# Fitting a helical minibinder to archaeal ribosomal protein uL11

Prolines and small aliphatic side chains offer a binder nonpolar surface to cover, but hydroxyls, lysines and backbone groups lying among them need polar partners once water is displaced. This is the problem posed by our site on the archaeal large ribosomal subunit protein uL11. All structures and binding effects here are computed predictions, not measurements.

Target sequence: MSEVTINGLIEGGKATGGPPFGPALGPLGVNINAIIAEINKKTEGFSGIKVPVKVIVDSATKSFKVEIGAPPTSALILKEIGVAAGAKAKDEVVGNITLEQVKKIAKSKEAKLYGKSIAERVNQVLGTCKSMGVNCENENPKAIIARIKSGEIKL

Starting binder, 86 residues: SARRLERELEKAKENFINLEGHEDEMELYFDMLVEAVKQGFQDRIFIFQFEVILEMIYEELKAEGVKKKDLRRFYKDIKKIYEEFR

Modelled complex:
């Protein structure tokens, strides 16, 4: 077994030869610059978004693969509303998201959330908004969740 | 052993996977920690990878708006588990 996997969470297109990849790859004798370039190529569509990245190295042949994962829900929310970070204090509001943006995020996560209705997926995204201090439609996300559950808002 | 450390991480995961609003991030982050344990024990060159990954996760949870109390509890619990490995 000569396969080594290195995980990282990087902003799309901005991987560097620093941690987590450079120090882990150096001892393997692989072309770090080529690997970083491949990471940045595959993540160029995720500018401004933190993306999970796996680098899989065959230590015998020095070949490599780069796999990218789905961004976390919180990262997608921050990107949609254009803020750098969620709330730092209790009850702080740092931004607002539309229900359409919430649906977009919920749909992008569909494969990971097998067996959940669109309403359940949307409510999960709204829960993340609440935790981050992000209002939905200028309201507390819990109010939107309640209206979805009651059928007042239809998805 | 690595298998015991993996089990302790899986137990800790149960305490944090239901952190409201961060469930899928916690799943992702614990998967990264478990993989770092596997790599650290199978390839001693990467034994420090766990610490690098933990620090990255800490900063991301902070940026995601995880409450300071929960963030400190997460870090404390994971560091305690890691110290058993040393």
């Amino acid at each position: 077994m000569s396969e080594v996997t290195i995980n990282g969470l990087i902003e799309g297109g901005k991987a560097t030869g620093g941690p987590p990849f450079g120090p882990a790859l150096g001892p393997l004798g692989v072309n770090i610059n080529a690997i970083i370039a491949e990471i940045n190529k595959k993540t160029e569509g995720f500018s401004g978004i933190k993306v999970p990245v796996k680098v899989i190295v065959d230590s015998a042949t020095k070949s490599f693969k780069v796999e990218i994962g789905a961004p976390p829900t919180s990262a997608l929310i921050l990107k949609e509303i254009g803020v750098a970070a969620g709330a730092k204090a209790k009850d702080e509001v740092v931004g607002n998201i539309t229900l359409e943006q919430v649906k977009k995020i919920a749909k992008s996560k569909e494969a990971k959330l097998y067996g959940k209705s669109i309403a359940e997926r949307v409510n999960q995204v709204l829960g993340t908004c609440k935790s981050m201090g992000v209002n939905c439609e200028n309201e507390n996300p819990k109010a939107i969740i309640a209206r979805i559950k009651s059928g007042e808002i239809k998805l | 052993s690595a298998r015991r450390l993996e089990r302790e991480l899986e137990k800790a995961k149960e305490n944090f996977i239901n952190l409201e609003g961060h469930e899928d991030e916690m799943e992702l982050y614990f998967d990264m920690l478990v993989e770092a344990v596997k790599q650290g024990f199978q390839d001693r060159i990467f034994i420090f990878q766990f610490e690098v990954i933990l620090e990255m996760i800490y900063e991301e949870l902070k940026a995601e708006g995880v409450k300071k109390k929960d963030l400190r509890r997460f870090y404390k619990d994971i560091k305690k588990i890691y110290e058993e490995f040393r």

Each mutant is built from the best design so far, called the incumbent. Mutations are always in the binder.

## 1. G21->L

Loop residue G21 hydrogen-bonds through its backbone to the target's T128. G21->L leaves predicted binding about the same, and the incumbent stays. Leucine keeps that bond and adds contact with target G127, while binder E60 loses its packing on target K50. The bond apparently does not require glycine.

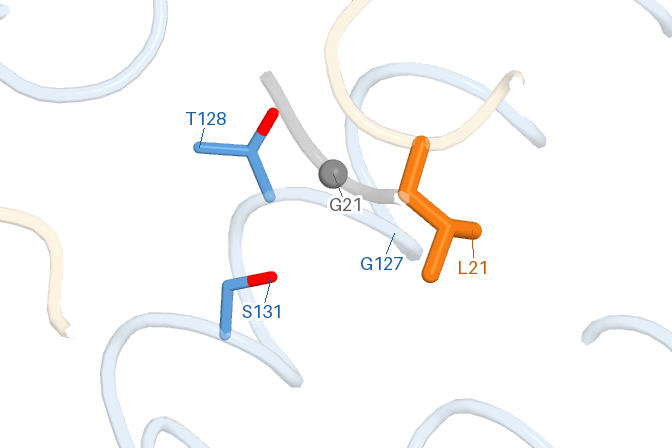
G21->L near target G127, T128 and S131, with the old side chain gray, the new one orange and target residues blue. Dashes in these pictures mark polar contacts in a single prediction; the discussion ignores those that don't recur across predictions.

## 2. E64->W

E64, in helix 3, packs against the target's S74 and hydrogen-bonds to it. The E64->W mutant looks like a large step backward in the prediction and is dropped. It has no reliable bound structure; the indole may be too bulky for this spot.

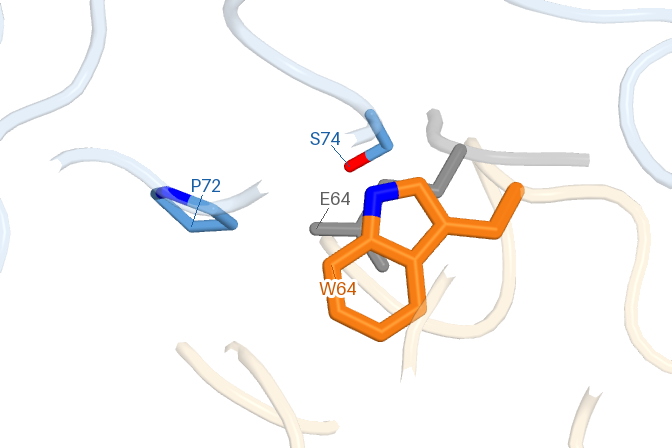
E64->W, laid onto the earlier pose, beside target P72 and S74.

## 3. G21->Q

G21 contributes only its backbone bond to target T128. When G21->Q is introduced, predicted binding holds steady, so glycine remains. Glutamine keeps the bond and touches target G127, as leucine does. Binder E23 gains a salt bridge to target K116, while binder M32 and M56 lose some packing. Side-chain polarity seems to matter little here.

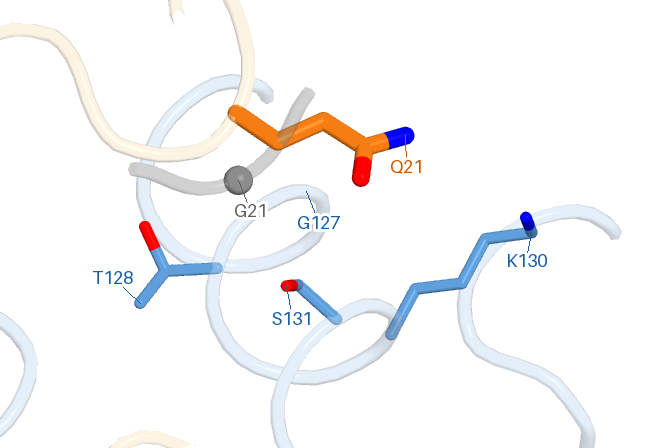
G21->Q with target G127, T128, K130 and S131.

## 4. F48->A

F48, in helix 3, rests on the target's P23. F48->A yields an equally good predicted binder and is not adopted. Alanine makes no lasting target contact, which suggests that the ring contributes little net binding.

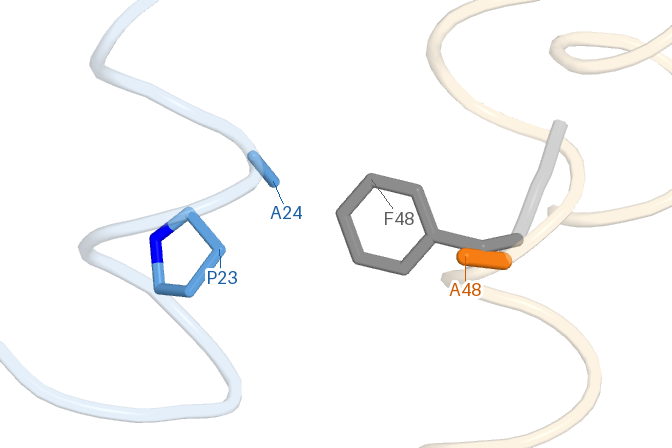
F48->A beside target P23 and A24.

## 5. G21->N/E23->L/M32->Y/F46->V

G21 bonds to target T128, and E23 has no regular partner. M32 covers target N7 and G8, while F46 covers target V4, A24 and L28. This mutant looks far worse computationally and is discarded. No dependable pose emerges. Tyrosine might crowd the target strand, or valine might underfill a hydrophobic patch, but the effects cannot be separated.

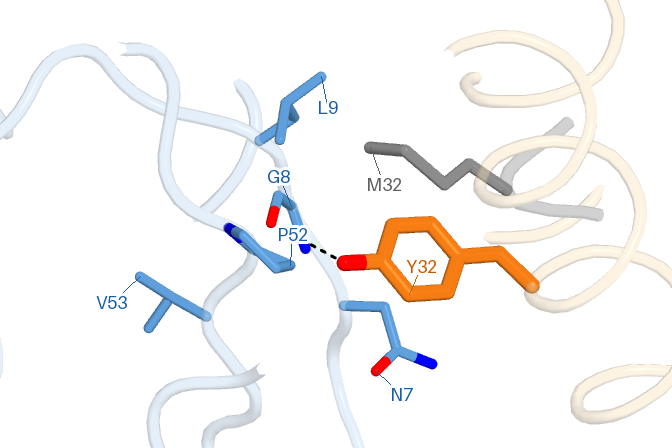
M32->Y with target N7, G8, L9, P52 and V53.

## 6. L28->Q/E35->Q/K62->R/A63->Y

Binder L28 and E35 pack on target P52 and T5, respectively. K62 has no steady contact, and A63 forms a backbone-to-backbone hydrogen bond with target G86. When these mutations are introduced, predicted binding declines, and the incumbent stands. The pose is uncertain. A polar amide against proline, or a large ring at 63, could be responsible.

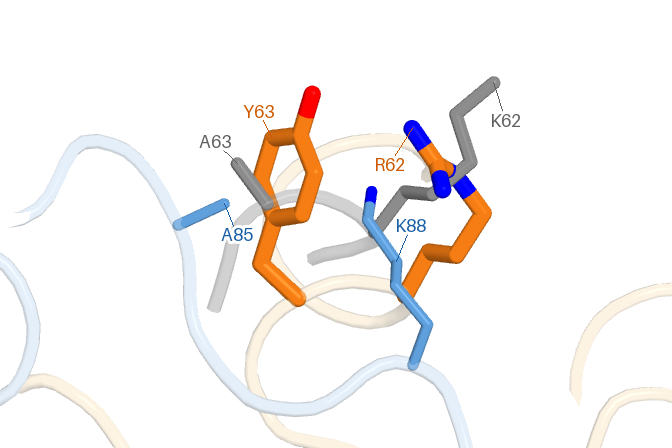
A63->Y/K62->R, laid onto the earlier pose, near target A85 and K88.

## 7. L28->F/Q39->H

Binder L28 touches target P52, and Q39 lies against target V4 and T5. L28->F/Q39->H gives a weaker predicted binder and is set aside. The complex cannot be modelled with confidence. Rigid rings may fit the target strands less readily than the original side chains, though neither mutation is tested alone.

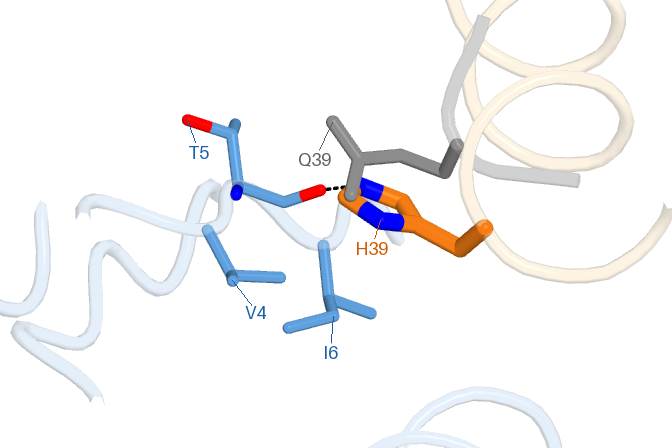
Q39->H beside target V4, T5 and I6.

## 8. D24->P/Q49->Y

D24, in helix 2, hydrogen-bonds to target T73 and forms a salt bridge with target K109; Q49 only grazes target I6. The mutant looks like a major predicted setback and is rejected. It has no trustworthy pose. Proline removes the carboxylate and may disturb the helix, but tyrosine's bulk is an equally possible cause.

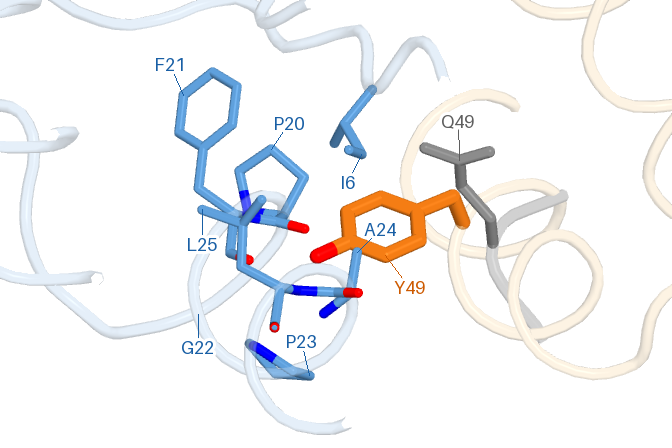
Q49->Y, laid onto the earlier pose, with target I6 and P20 through L25.

## 9. H22->Q/L28->Q/E35->H/Q39->T

H22 packs on and hydrogen-bonds to target S131. Binder L28 meets target P52, E35 meets target T5, and Q39 meets target V4 and T5. With all four replaced, predicted binding falls sharply, and the incumbent is retained. No clear pose results. Disturbing both the loop and helix 2 may remove too much support at once.

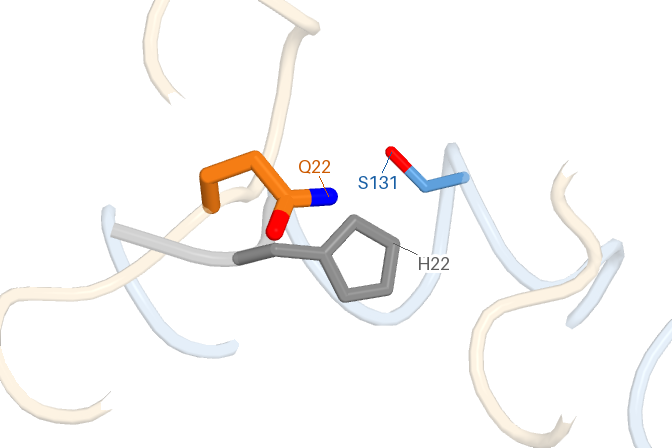
H22->Q beside target S131.

## 10. E64->I

E64 makes both a hydrogen bond and a packing contact with target S74. E64->I produces a stronger predicted binder, the new incumbent. Isoleucine keeps only the packing. Binder E25 now packs on target S74 and binder L28 on target P72, although H22 loses its bond to target S131. Given the tryptophan result, a compact nonpolar group probably suits this space, and it avoids the cost of desolvating a charge.

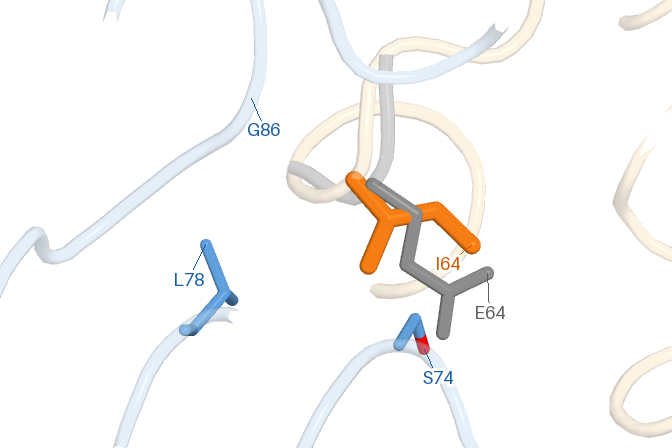
E64->I with target S74, L78 and G86.

## 11. D43->N/A63->I

Loop residue D43 has no persistent target contact, and A63 bonds to the backbone of target G86. The mutant looks like an improvement in the prediction, and both mutations are carried forward. I63 preserves the bond and adds packing on target A85, while H22 regains its bond to target S131. The added nonpolar contact is a plausible cause, but N43, though still without a partner, may contribute.

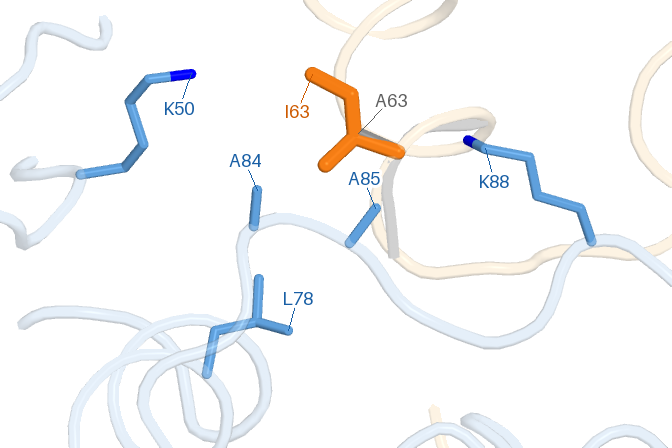
A63->I with target K50, L78, A84, A85 and K88.

## 12. E20->D

E20 hydrogen-bonds to target S131 through its backbone. When E20->D enters the incumbent, computed binding holds steady, so glutamate stays. Aspartate retains the bond, as expected for a main-chain interaction. Binder E25 gains a bond to the backbone of target T73, and Q39 loses one to that of target T5.

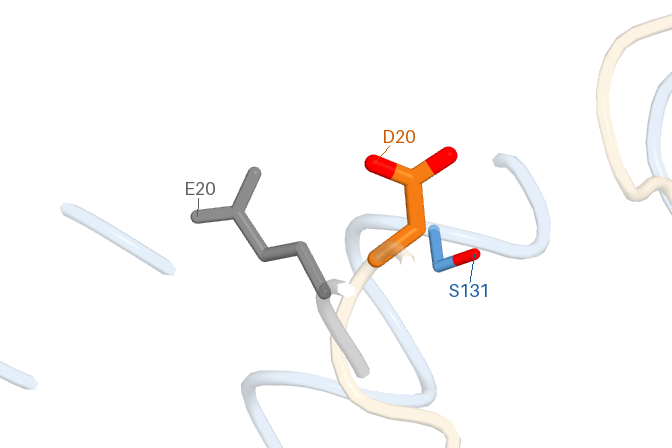
E20->D beside target S131.

## 13. H22->Y

H22 lies against target S131 and hydrogen-bonds to it. H22->Y makes a stronger predicted binder and is kept. Tyrosine spreads across target T128, S131 and M132 and bonds to the S131 backbone. Binder E25 adds a bond to the backbone of target T73 and I53 reaches target N7, while I45 leaves target P27. The larger ring likely helps by covering more of the target helix while still offering a polar group.

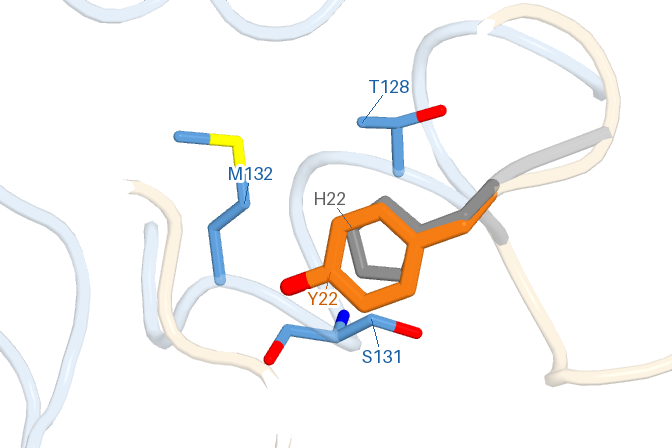
H22->Y with target T128, S131 and M132.

## 14. Y22->I/E25->Y

Y22 covers target T128, S131 and M132, bonding to the S131 backbone. E25 packs on target P72 and S74 and bonds to the S74 side chain and the T73 and S74 backbone. The mutant looks far worse in the prediction and is abandoned. I22 has no steady contact. Y25 keeps the packing and the side-chain bond but loses the backbone bonds, which a carboxylate is well suited to accept. Either loss could explain the decline.

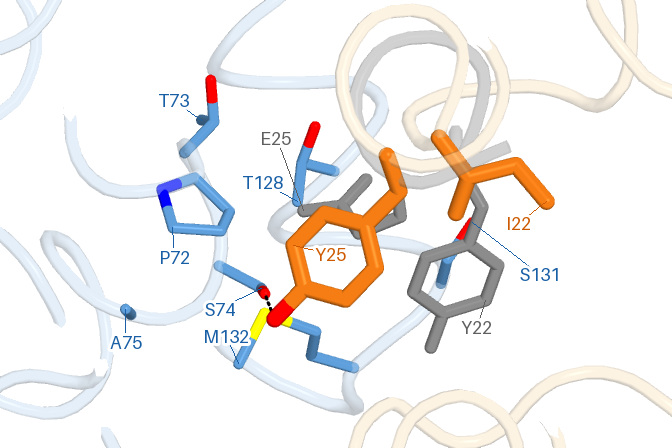
E25->Y/Y22->I with target P72 through A75, T128, S131 and M132.

## 15. Y22->F/I64->M

Y22 combines ring packing with its bond to target S131, and I64 touches target S74. When Y22->F/I64->M is introduced, predicted binding declines, so the incumbent remains. Both replacements keep their packing, but F22 lacks the hydrogen bond. This suggests a role for the tyrosine hydroxyl, although methionine's greater flexibility could also carry a cost.

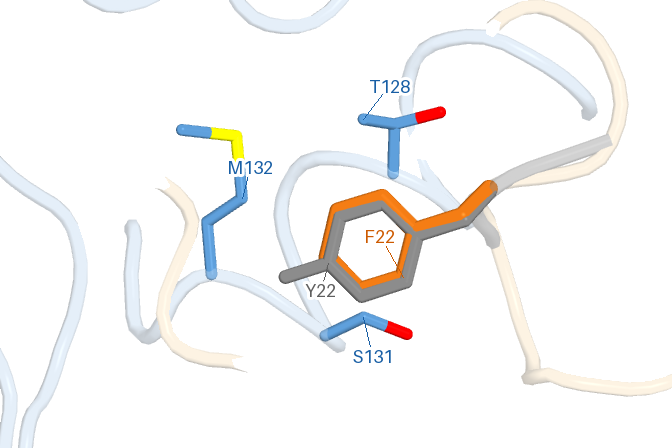
Y22->F with target T128, S131 and M132.

## 16. D24->E/Y29->F/V37->L/F46->L

D24 bonds to the side chain and backbone of target T73 and pairs with target K109. Y29 only brushes target L9, V37 has no steady contact, and F46 packs on target V4 and L28. These mutations leave a stronger predicted binder, and all are adopted.

E24 keeps the polar interactions and adds packing on target P72. F29 settles on target L9, L46 reaches target A24 as well as V4 and L28, and L37 has no regular partner. Binder I45 regains target P27 and Q49 engages target P20 and A24, though several contacts, including that of Y22 with target T128, are lost. Better nonpolar fit is a reasonable inference, but no single mutation can take the credit.

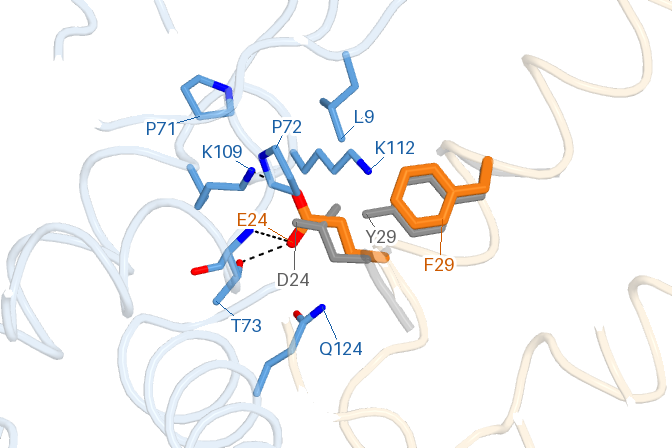
D24->E/Y29->F with target L9, P71, P72, T73, K109, K112 and Q124.

## What the target favors

The best design overall is mutant 16, predicted to bind far better than the start, with a confidently modelled interface. It carries H22->Y/D24->E/Y29->F/V37->L/D43->N/F46->L/A63->I/E64->I.

Final sequence: SARRLERELEKAKENFINLEGYEEEMELFFDMLVEALKQGFQNRILIFQFEVILEMIYEELKIIGVKKKDLRRFYKDIKKIYEEFR

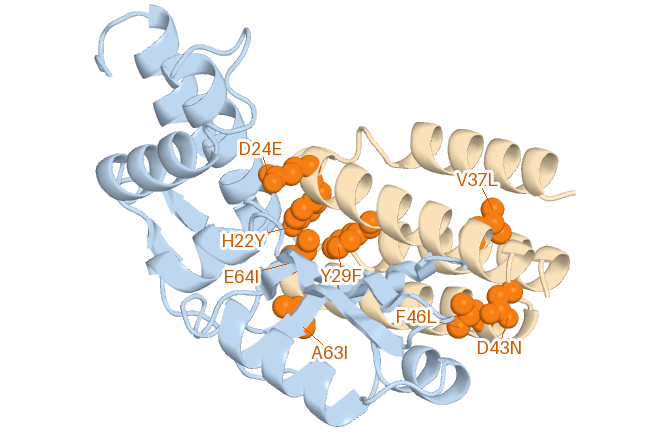
The final complex, with the target pale blue, the binder pale orange and side chains that differ from the start as orange spheres.

The predictions favor polar anchors set among moderately sized nonpolar side chains. At binder position 22, they favor tyrosine, which covers target S131 and M132 and supplies a hydrogen bond. Carboxylates at binder 24 and 25 match target T73, S74 and K109. Isoleucine suits binder 64 against target S74. These choices at 22 and 64 have the clearest support, since each was tested alone.

The remaining packing comes largely from binder L28 on target P52, F29 and M56 on target L9, L46 on target V4, A24 and L28, I45 and V52 on target prolines, and I63 on target A85. Binder E60 adds a salt bridge to target K50. Binder positions 20 and 21 act through the backbone and tolerate the substitutions tried, and the ring at 48 appears dispensable.

The predictions argue against tryptophan at binder 64. More tentatively, because these mutations come only in combinations, they discourage replacing binder L28 or Q39, removing the carboxylate at 24 or 25, and giving up the ring or hydroxyl of Y22.